# Nanobody design against a DUF2958 domain-containing protein

The binder covers a patch of strands and loops on a DUF2958 domain-containing protein from Undibacterium sp. KW1, where aromatic side chains lie among acidic ones. All structures and binding changes described here are computed, not measured in the laboratory.

Target: MQQQNKLIEAVAARLKDYPLYSQEDSAGNPMIAARLFNAAGSGTWYLSEFDGERIAFGYVTGLDYDEWGYVDLQEMAAIQFSGWHCIEVDLHFTPCRFLDLPPST

Starting nanobody: EVQLVESGGGLVQPGGSLRLSCTTSTSGGILNSMGWYRQAPGKQRELVASISVLGSTKYADSMKGRFTISRDNARNTVFLEMNNLTTEDTAVYYCNARLTTGHKEAEDYWGQGTQVTVSS

Folding the sequences together gives this model.
């Protein structure tokens, strides 16, 4: 319960200036203000926009496809591995433009 | 409107090499990935290789490291280096681009195809 609130609160703080649709005119190179990752497995989510409550827009990598899409942060905050919430906010991520992100491997 | 322009196909001897290229416009869309599919007569179109906008690559298992995909982000161009070609690589090769437009679900876009023929 408390860890779900911490994930969403951290993302909301990082994306407070980027509501949904605010970066549609970025020519495929929006600011990325948050990175989430699965501490128990694969998956990285680079978030560019957030509605403040539940739905973010971002780029997922490290799974079957690398793709832009909507992300339900309440569902992500509920994901557990062995009873622990395994989706975490990268506290060391420095906001940058999407195309300046490090290459995926 | 999304347009894909392919080049580099042709006739080559077994054991030979070819380099395919494809340039895409992304006007109004966010590029997710580009890649190559192929279709031989009587067969279904199959993945050859894809590369994401951040550089992650995926290859069909059957390519056995003979093919290499790369891209030039500055021009939205993807390349496929094909080495040690055999007659079983004969097919039409299609460029693919996968774009997200208007914050909608990603969609596939296709080139018209370029013929690769491997023959003695």
């Amino acid at each position: 319960m408390q860890q779900q609130n911490k994930l969403i609160e951290a993302v909301a703080a990082r994306l407070k200036d980027y509501p949904l649709y605010s970066q549609e005119d970025s020519a495929g190179n929006p600011m990325i203000a948050a990175r989430l990752f699965n501490a128990a497995g694969s998956g990285t989510w680079y978030l560019s926009e957030f509605d403040g409550e539940r739905i973010a827009f971002g780029y997922v990598t490290g799974l079957d496809y690398d793709e832009w899409g909507y992300v339900d942060l309440q569902e992500m905050a509920a994901i557990q591995f062995s009873g622990w919430h395994c989706i975490e906010v990268d506290l060391h991520f420095t906001p940058c433009r999407f195309l300046d992100l490090p290459p995926s491997t | 409107e999304v347009q894909l322009v392919e080049s580099g196909g042709g006739l080559v001897q077994p054991g030979g090499s070819l380099r395919l290229s494809c340039t895409t416009s992304t006007s109004g869309g966010i590029l997710n990935s580009m890649g190559w599919y192929r279709q031989a007569p009587g067969k279904q179109r199959e993945l050859v290789a894809s590369i994401s906008v951040l550089g992650s690559t995926k290859y069909a298992d059957s390519m056995k490291g003979r093919f290499t995909i790369s891209r030039d982000n500055a021009r939205n161009t993807v390349f496929l280096e094909m080495n040690n070609l055999t007659t079983e690589d004969t097919a039409v090769y299609y460029c693919n681009a996968r774009l997200t437009t208007g914050h909608k679900e990603a969609e596939d876009y296709w080139g018209q195809g370029t013929q690769v023929t491997v023959s003695s």

Numbering is sequential along each chain. Initially, CDR1 meets target G28, E67 and W68; CDR2 meets target Y59, D66, F98, L101 and S104; and CDR3 extends from target E67 toward E24 and E49. Each variant is compared with the parent sequence, the best design so far. Substitutions always refer to the binder.

## 1. L31G/S56N

With L31G/S56N in place, predicted binding is weaker than for the parent sequence. L31 in CDR1 has no consistent contact, and S56 in CDR2 only grazes target D66, S104 and T105. The variant cannot be placed reliably, so contacts offer no explanation.

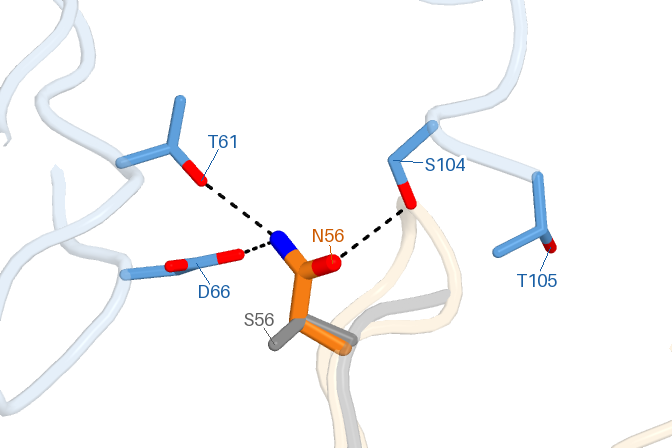
S56N near target T61, D66, S104 and T105, with the old side chain gray, the new one orange and target residues blue. Here and below, any dashes link polar atoms that lie close in one sampled model; a bond that most other predictions lack is treated as absent in the text.

## 2. R98L/G102A

With R98L/G102A in CDR3, the binder is predicted to underperform the parent sequence by a wide margin. Leucine cannot reproduce the salt bridge from R98 to target E67, a plausible cause, while G102 only skims target E24. The variant's placement is uncertain.

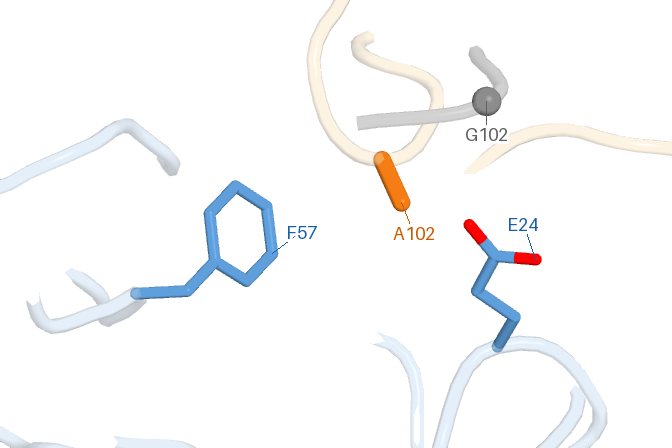
G102A near target E24 and F57, with the variant overlaid on the earlier design's pose.

## 3. I30Y/G55L

The I30Y/G55L variant is predicted to bind better and becomes the parent sequence. In CDR1, I30 rests against target G28 and W68; tyrosine also reaches target P30 and F57 and hydrogen-bonds to the Q23 backbone. In CDR2, a glycine that hardly meets target S104 gives way to a leucine against target P103. Both substitutions may help by burying nonpolar surface.

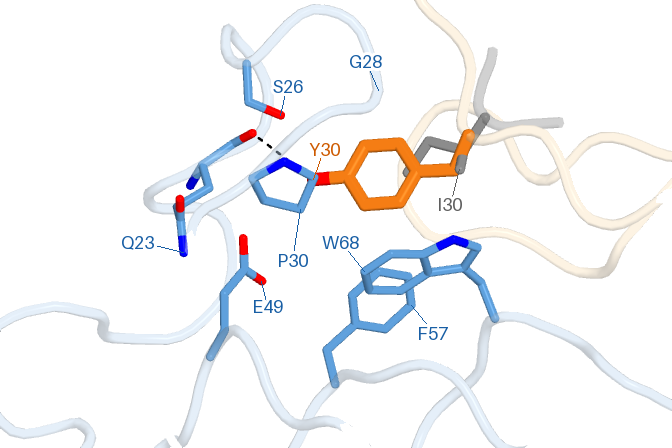
I30Y among target Q23, G28, P30, F57 and W68.

## 4. L31T/K58R

With L31T/K58R, computed binding is weaker than for the parent sequence. Either residue at 31 merely brushes target W68. K58 in CDR2 hydrogen-bonds to the target D64 backbone, whereas arginine finds no stable partner. That loss may outweigh small gains in CDR3.

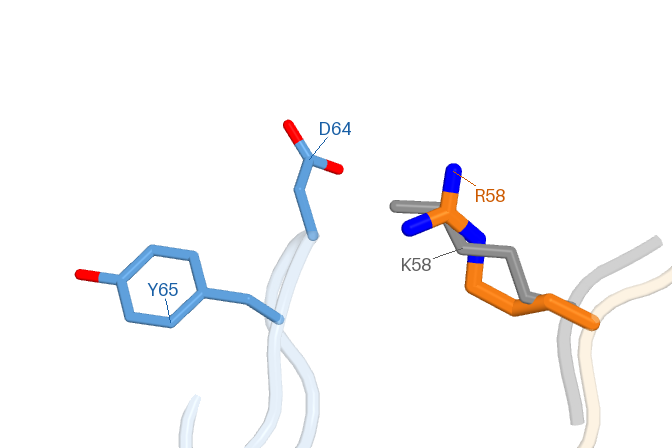
K58R near target D64 and Y65.

## 5. S52K/T100K

Carrying S52K/T100K, the binder is expected to underperform the parent sequence. In CDR2, K52 replaces serine's hydrogen bond to target D66 with a salt bridge. In CDR3, K100 extends threonine's contact with target W68 to F57 and Y70. Despite these and other gains, CDR2 loses its hold on target D64, P103 and S104, which may explain the decline.

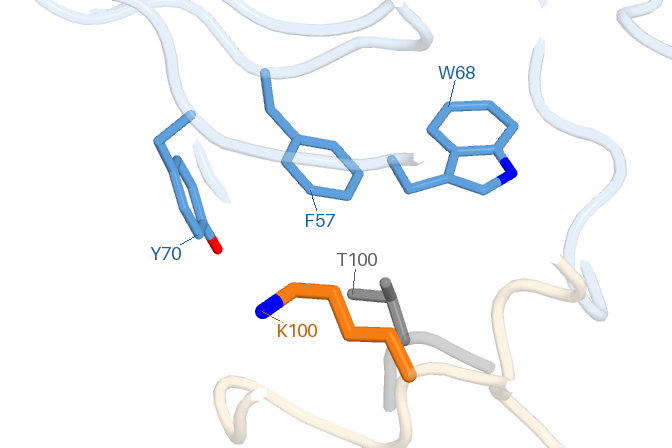
T100K beside target F57, W68 and Y70.

## 6. N32F/S52Y

The N32F/S52Y variant is predicted to bind far worse and is dropped. The rings touch target D66, E67 and W68, but hydrogen bonds disappear: those from N32 in CDR1 to target Y59 and W68, and from S52 to target D66. Binder R98 also loses its salt bridge. Bulky rings seem poorly suited to this polar network.

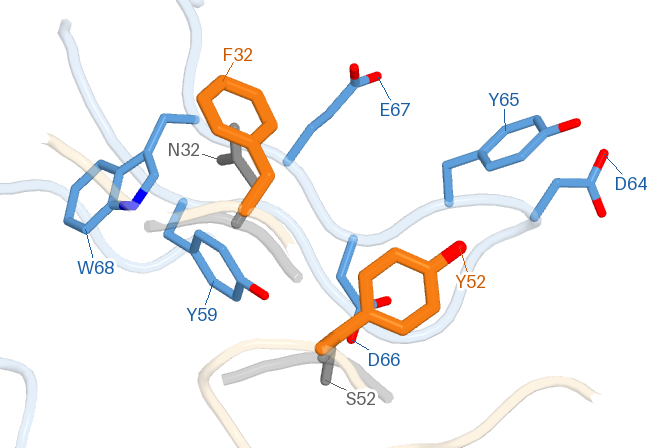
N32F and S52Y near target Y59, D66, E67 and W68.

## 7. Y30F/G102Y

With Y30F/G102Y, predicted binding is stronger, and this variant becomes the parent sequence. F30 keeps tyrosine's packing but gives up the bond to target Q23. Where G102 has no lasting contact, Y102 lies against target Y21, E24, E49 and F57, hydrogen-bonding to E49, Y70 and the E24 backbone. It displaces binder H103 from the two glutamates, while binder T100 gains contact with target F57 and a bond to the W68 backbone. The new tyrosine probably drives the improvement.

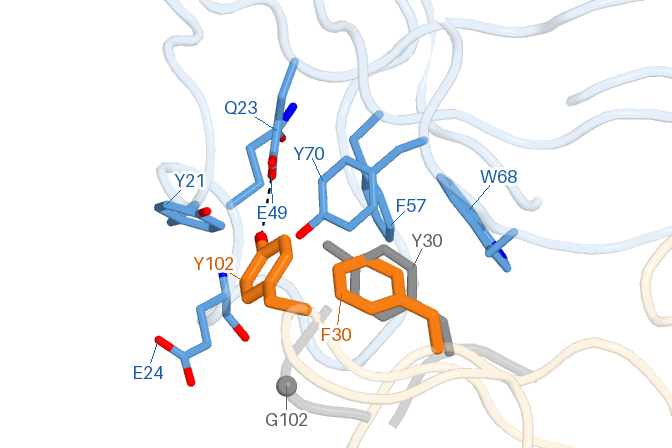
Y30F and G102Y among target Y21, E24, E49, F57, W68 and Y70.

## 8. F30L/Y102F

With F30L/Y102F, the modelled binder greatly underperforms the parent sequence. L30 touches the same residues as F30. F102, however, loses tyrosine's hydrogen bonds and retains only contact with target E24. The hydroxyl may be what secures the ring in this acidic site.

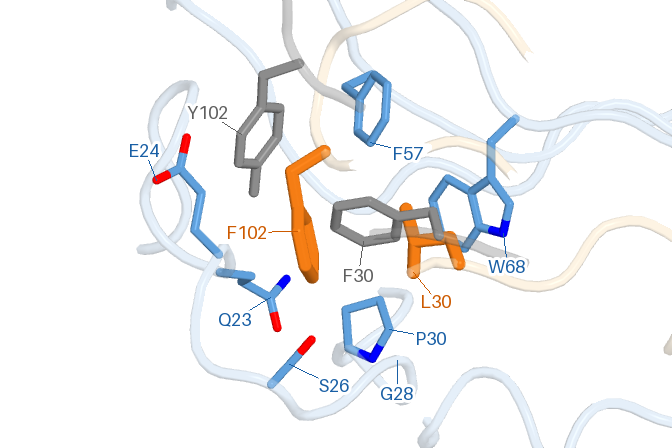
Y102F and F30L near target E24, G28, P30, F57 and W68.

## 9. V53I/L54K

The V53I/L54K variant is expected to bind worse and is set aside. Both CDR2 positions still meet target Y59 and F98, and I53 adds target L99. K54 bonds to the target L101 backbone but loses leucine's packing there and its backbone bond to target S104. A charge may fit poorly in this hydrophobic patch.

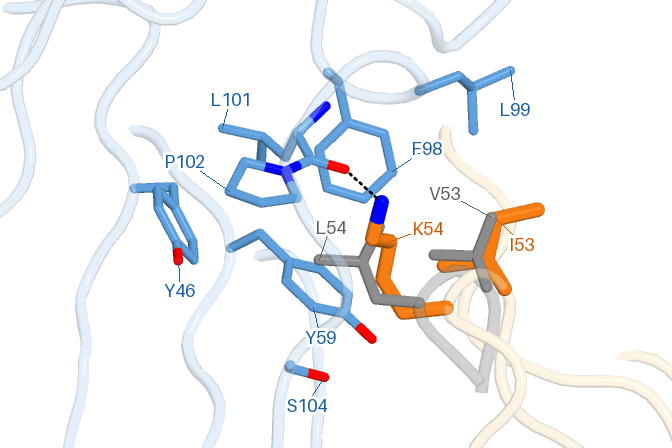
L54K and V53I near target Y59, F98, L99, L101 and S104.

## 10. F30L/S56E

With F30L/S56E, computed binding is weaker than for the parent sequence. L30 again keeps phenylalanine's partners. Unlike serine, E56 hydrogen-bonds to target S104, but it brings negative charge close to target D66, probably causing repulsion. Variant 8 shares F30L and falls further, which supports a cost for Y102F.

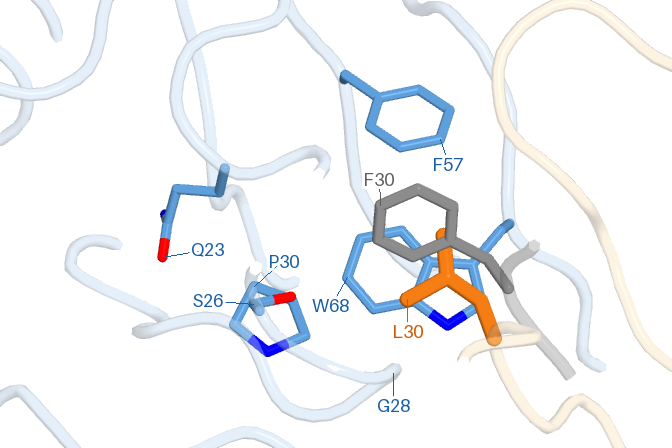
F30L among target G28, P30, F57 and W68.

## 11. L54F/T100Q

With L54F/T100Q, the binder is predicted to underperform the parent sequence. F54 spreads onto target Y46, T61 and P103, but trades leucine's backbone bond to target S104 for one to Y59. Q100 keeps threonine's packing without its bond to the target W68 backbone. Broader contact apparently fails to repay the lost bonds.

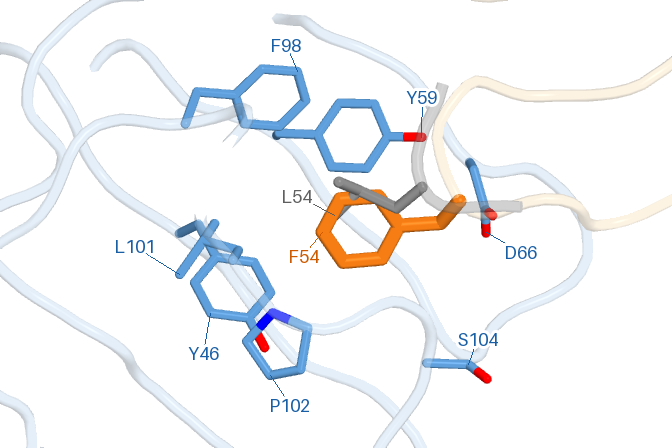
L54F near target Y46, Y59, F98, L101 and S104.

## 12. L54I/R98D

The L54I/R98D variant is predicted to bind much worse and is discarded. Isoleucine, branched nearer the backbone, keeps only target Y59 among leucine's partners. D98 replaces the salt bridge to target E67 with a like charge. Either could be costly, although both variants lacking R98 fall steeply.

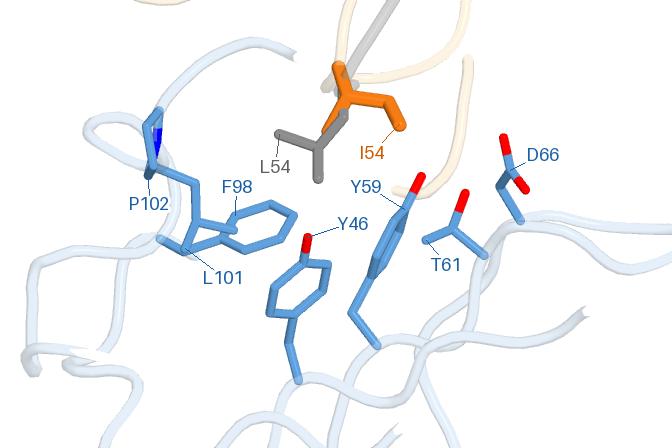
L54I near target Y46, Y59, F98 and L101.

## 13. L31V/S52K

With L31V/S52K, predicted binding is about the same, and the parent sequence is retained. V31, like leucine, scarcely reaches target W68. K52 again exchanges a hydrogen bond for a salt bridge with target D66, and binder L55 again leaves target P103, so the effects may cancel.

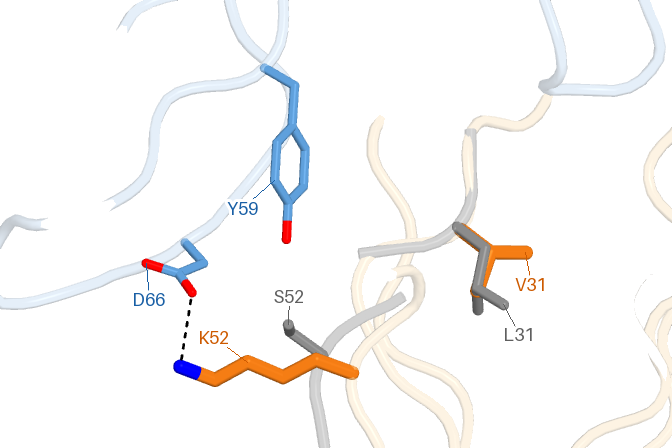
S52K and L31V near target Y59 and D66.

## 14. S33T/S56R

With S33T/S56R, the binder is predicted to outperform the parent sequence and replaces it. In CDR1, T33 just reaches target D66, where serine has no regular contact. R56 turns a marginal contact into a salt bridge with target D66, a hydrogen bond to the L63 backbone and packing against S104. Binder framework residue N73 also meets target L99. Arginine's charge and reach are the likelier source of the gain.

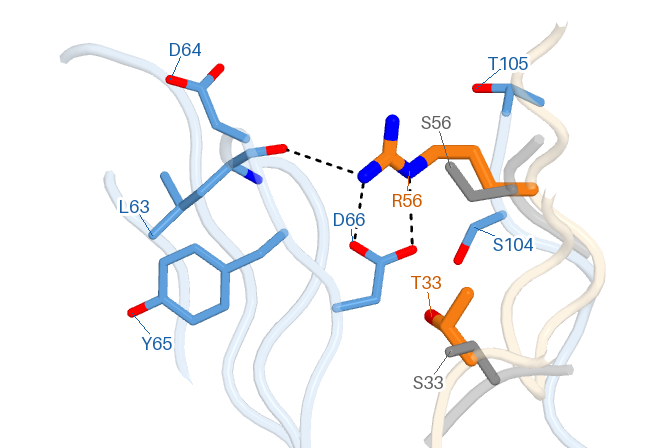
S56R and S33T near target L63, D66 and S104.

## 15. Y102L/A106N

The Y102L/A106N variant is expected to bind far worse and is dropped. In CDR3, N106 hydrogen-bonds to target E67, which alanine simply touches. L102 keeps only target E24 and loses all of tyrosine's hydrogen bonds, and CDR2 loosens from target P103 and S104. As in variant 8, losing the tyrosine probably dominates.

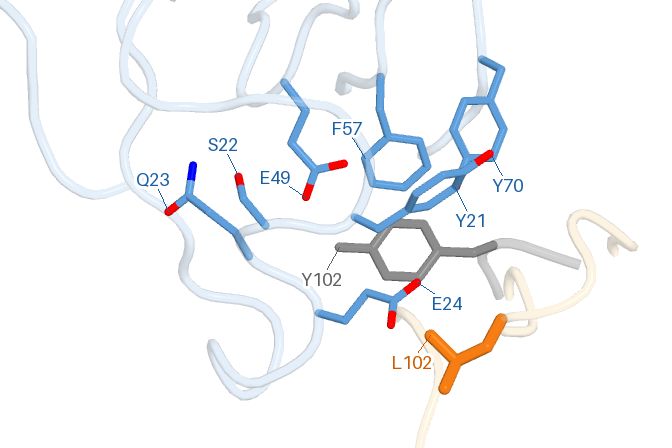
Y102L near target Y21, E24, E49, F57 and Y70.

## 16. L55I/R56E

With L55I/R56E, computed binding is much weaker than for the parent sequence. I55 fails to keep leucine's contact with target P103. E56 forfeits arginine's interactions and faces target D66 with a like charge, while binder L54 slips from target Y46 and L101. Repulsion is a likely contributor, as in variant 10.

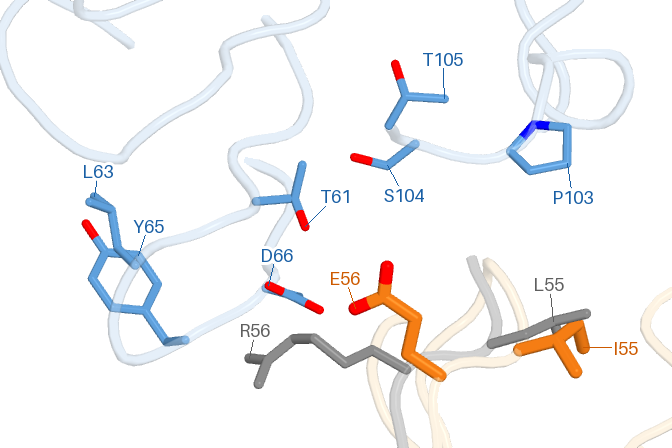
R56E and L55I near target L63, D66, P103 and S104.

## What the predictions favor

Variant 14 is the best design overall, carrying I30F/S33T/G55L/S56R/G102Y. Its interface is modelled with confidence, and its predicted binding is far better than that of the starting nanobody.

Final sequence: EVQLVESGGGLVQPGGSLRLSCTTSTSGGFLNTMGWYRQAPGKQRELVASISVLLRTKYADSMKGRFTISRDNARNTVFLEMNNLTTEDTAVYYCNARLTTYHKEAEDYWGQGTQVTVSS

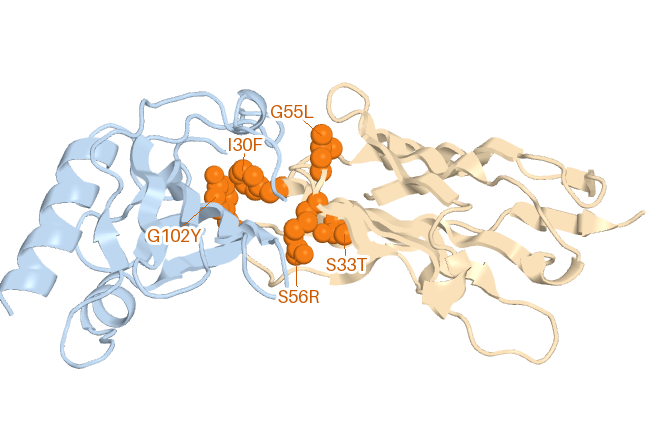
The final complex, with the target pale blue, the binder pale orange and side chains that differ from the start as orange spheres.

Because every variant pairs two substitutions, preferences at single positions are inferences. On the target's nonpolar surfaces, the predictions favor an aromatic ring at binder 30 against target P30, F57 and W68, binder V53 and L54 against target Y59 and F98, and binder L55 against target P103.

At the acidic sites, they favor tyrosine at binder 102, combining packing with a hydrogen bond to target E49, and arginines at binder 56 and 98, opposite target D66 and E67. Small polar residues complete the interface: binder N32 and T100 bond to the target W68 backbone, and binder S52 to target D66.

The changes to avoid are negative charge at binder 56 or 98, a purely hydrophobic replacement for Y102, and bulky rings at 32 and 52 together. Replacing L54 also accompanies weaker predicted binding each time, even when the new side chain touches more of the target.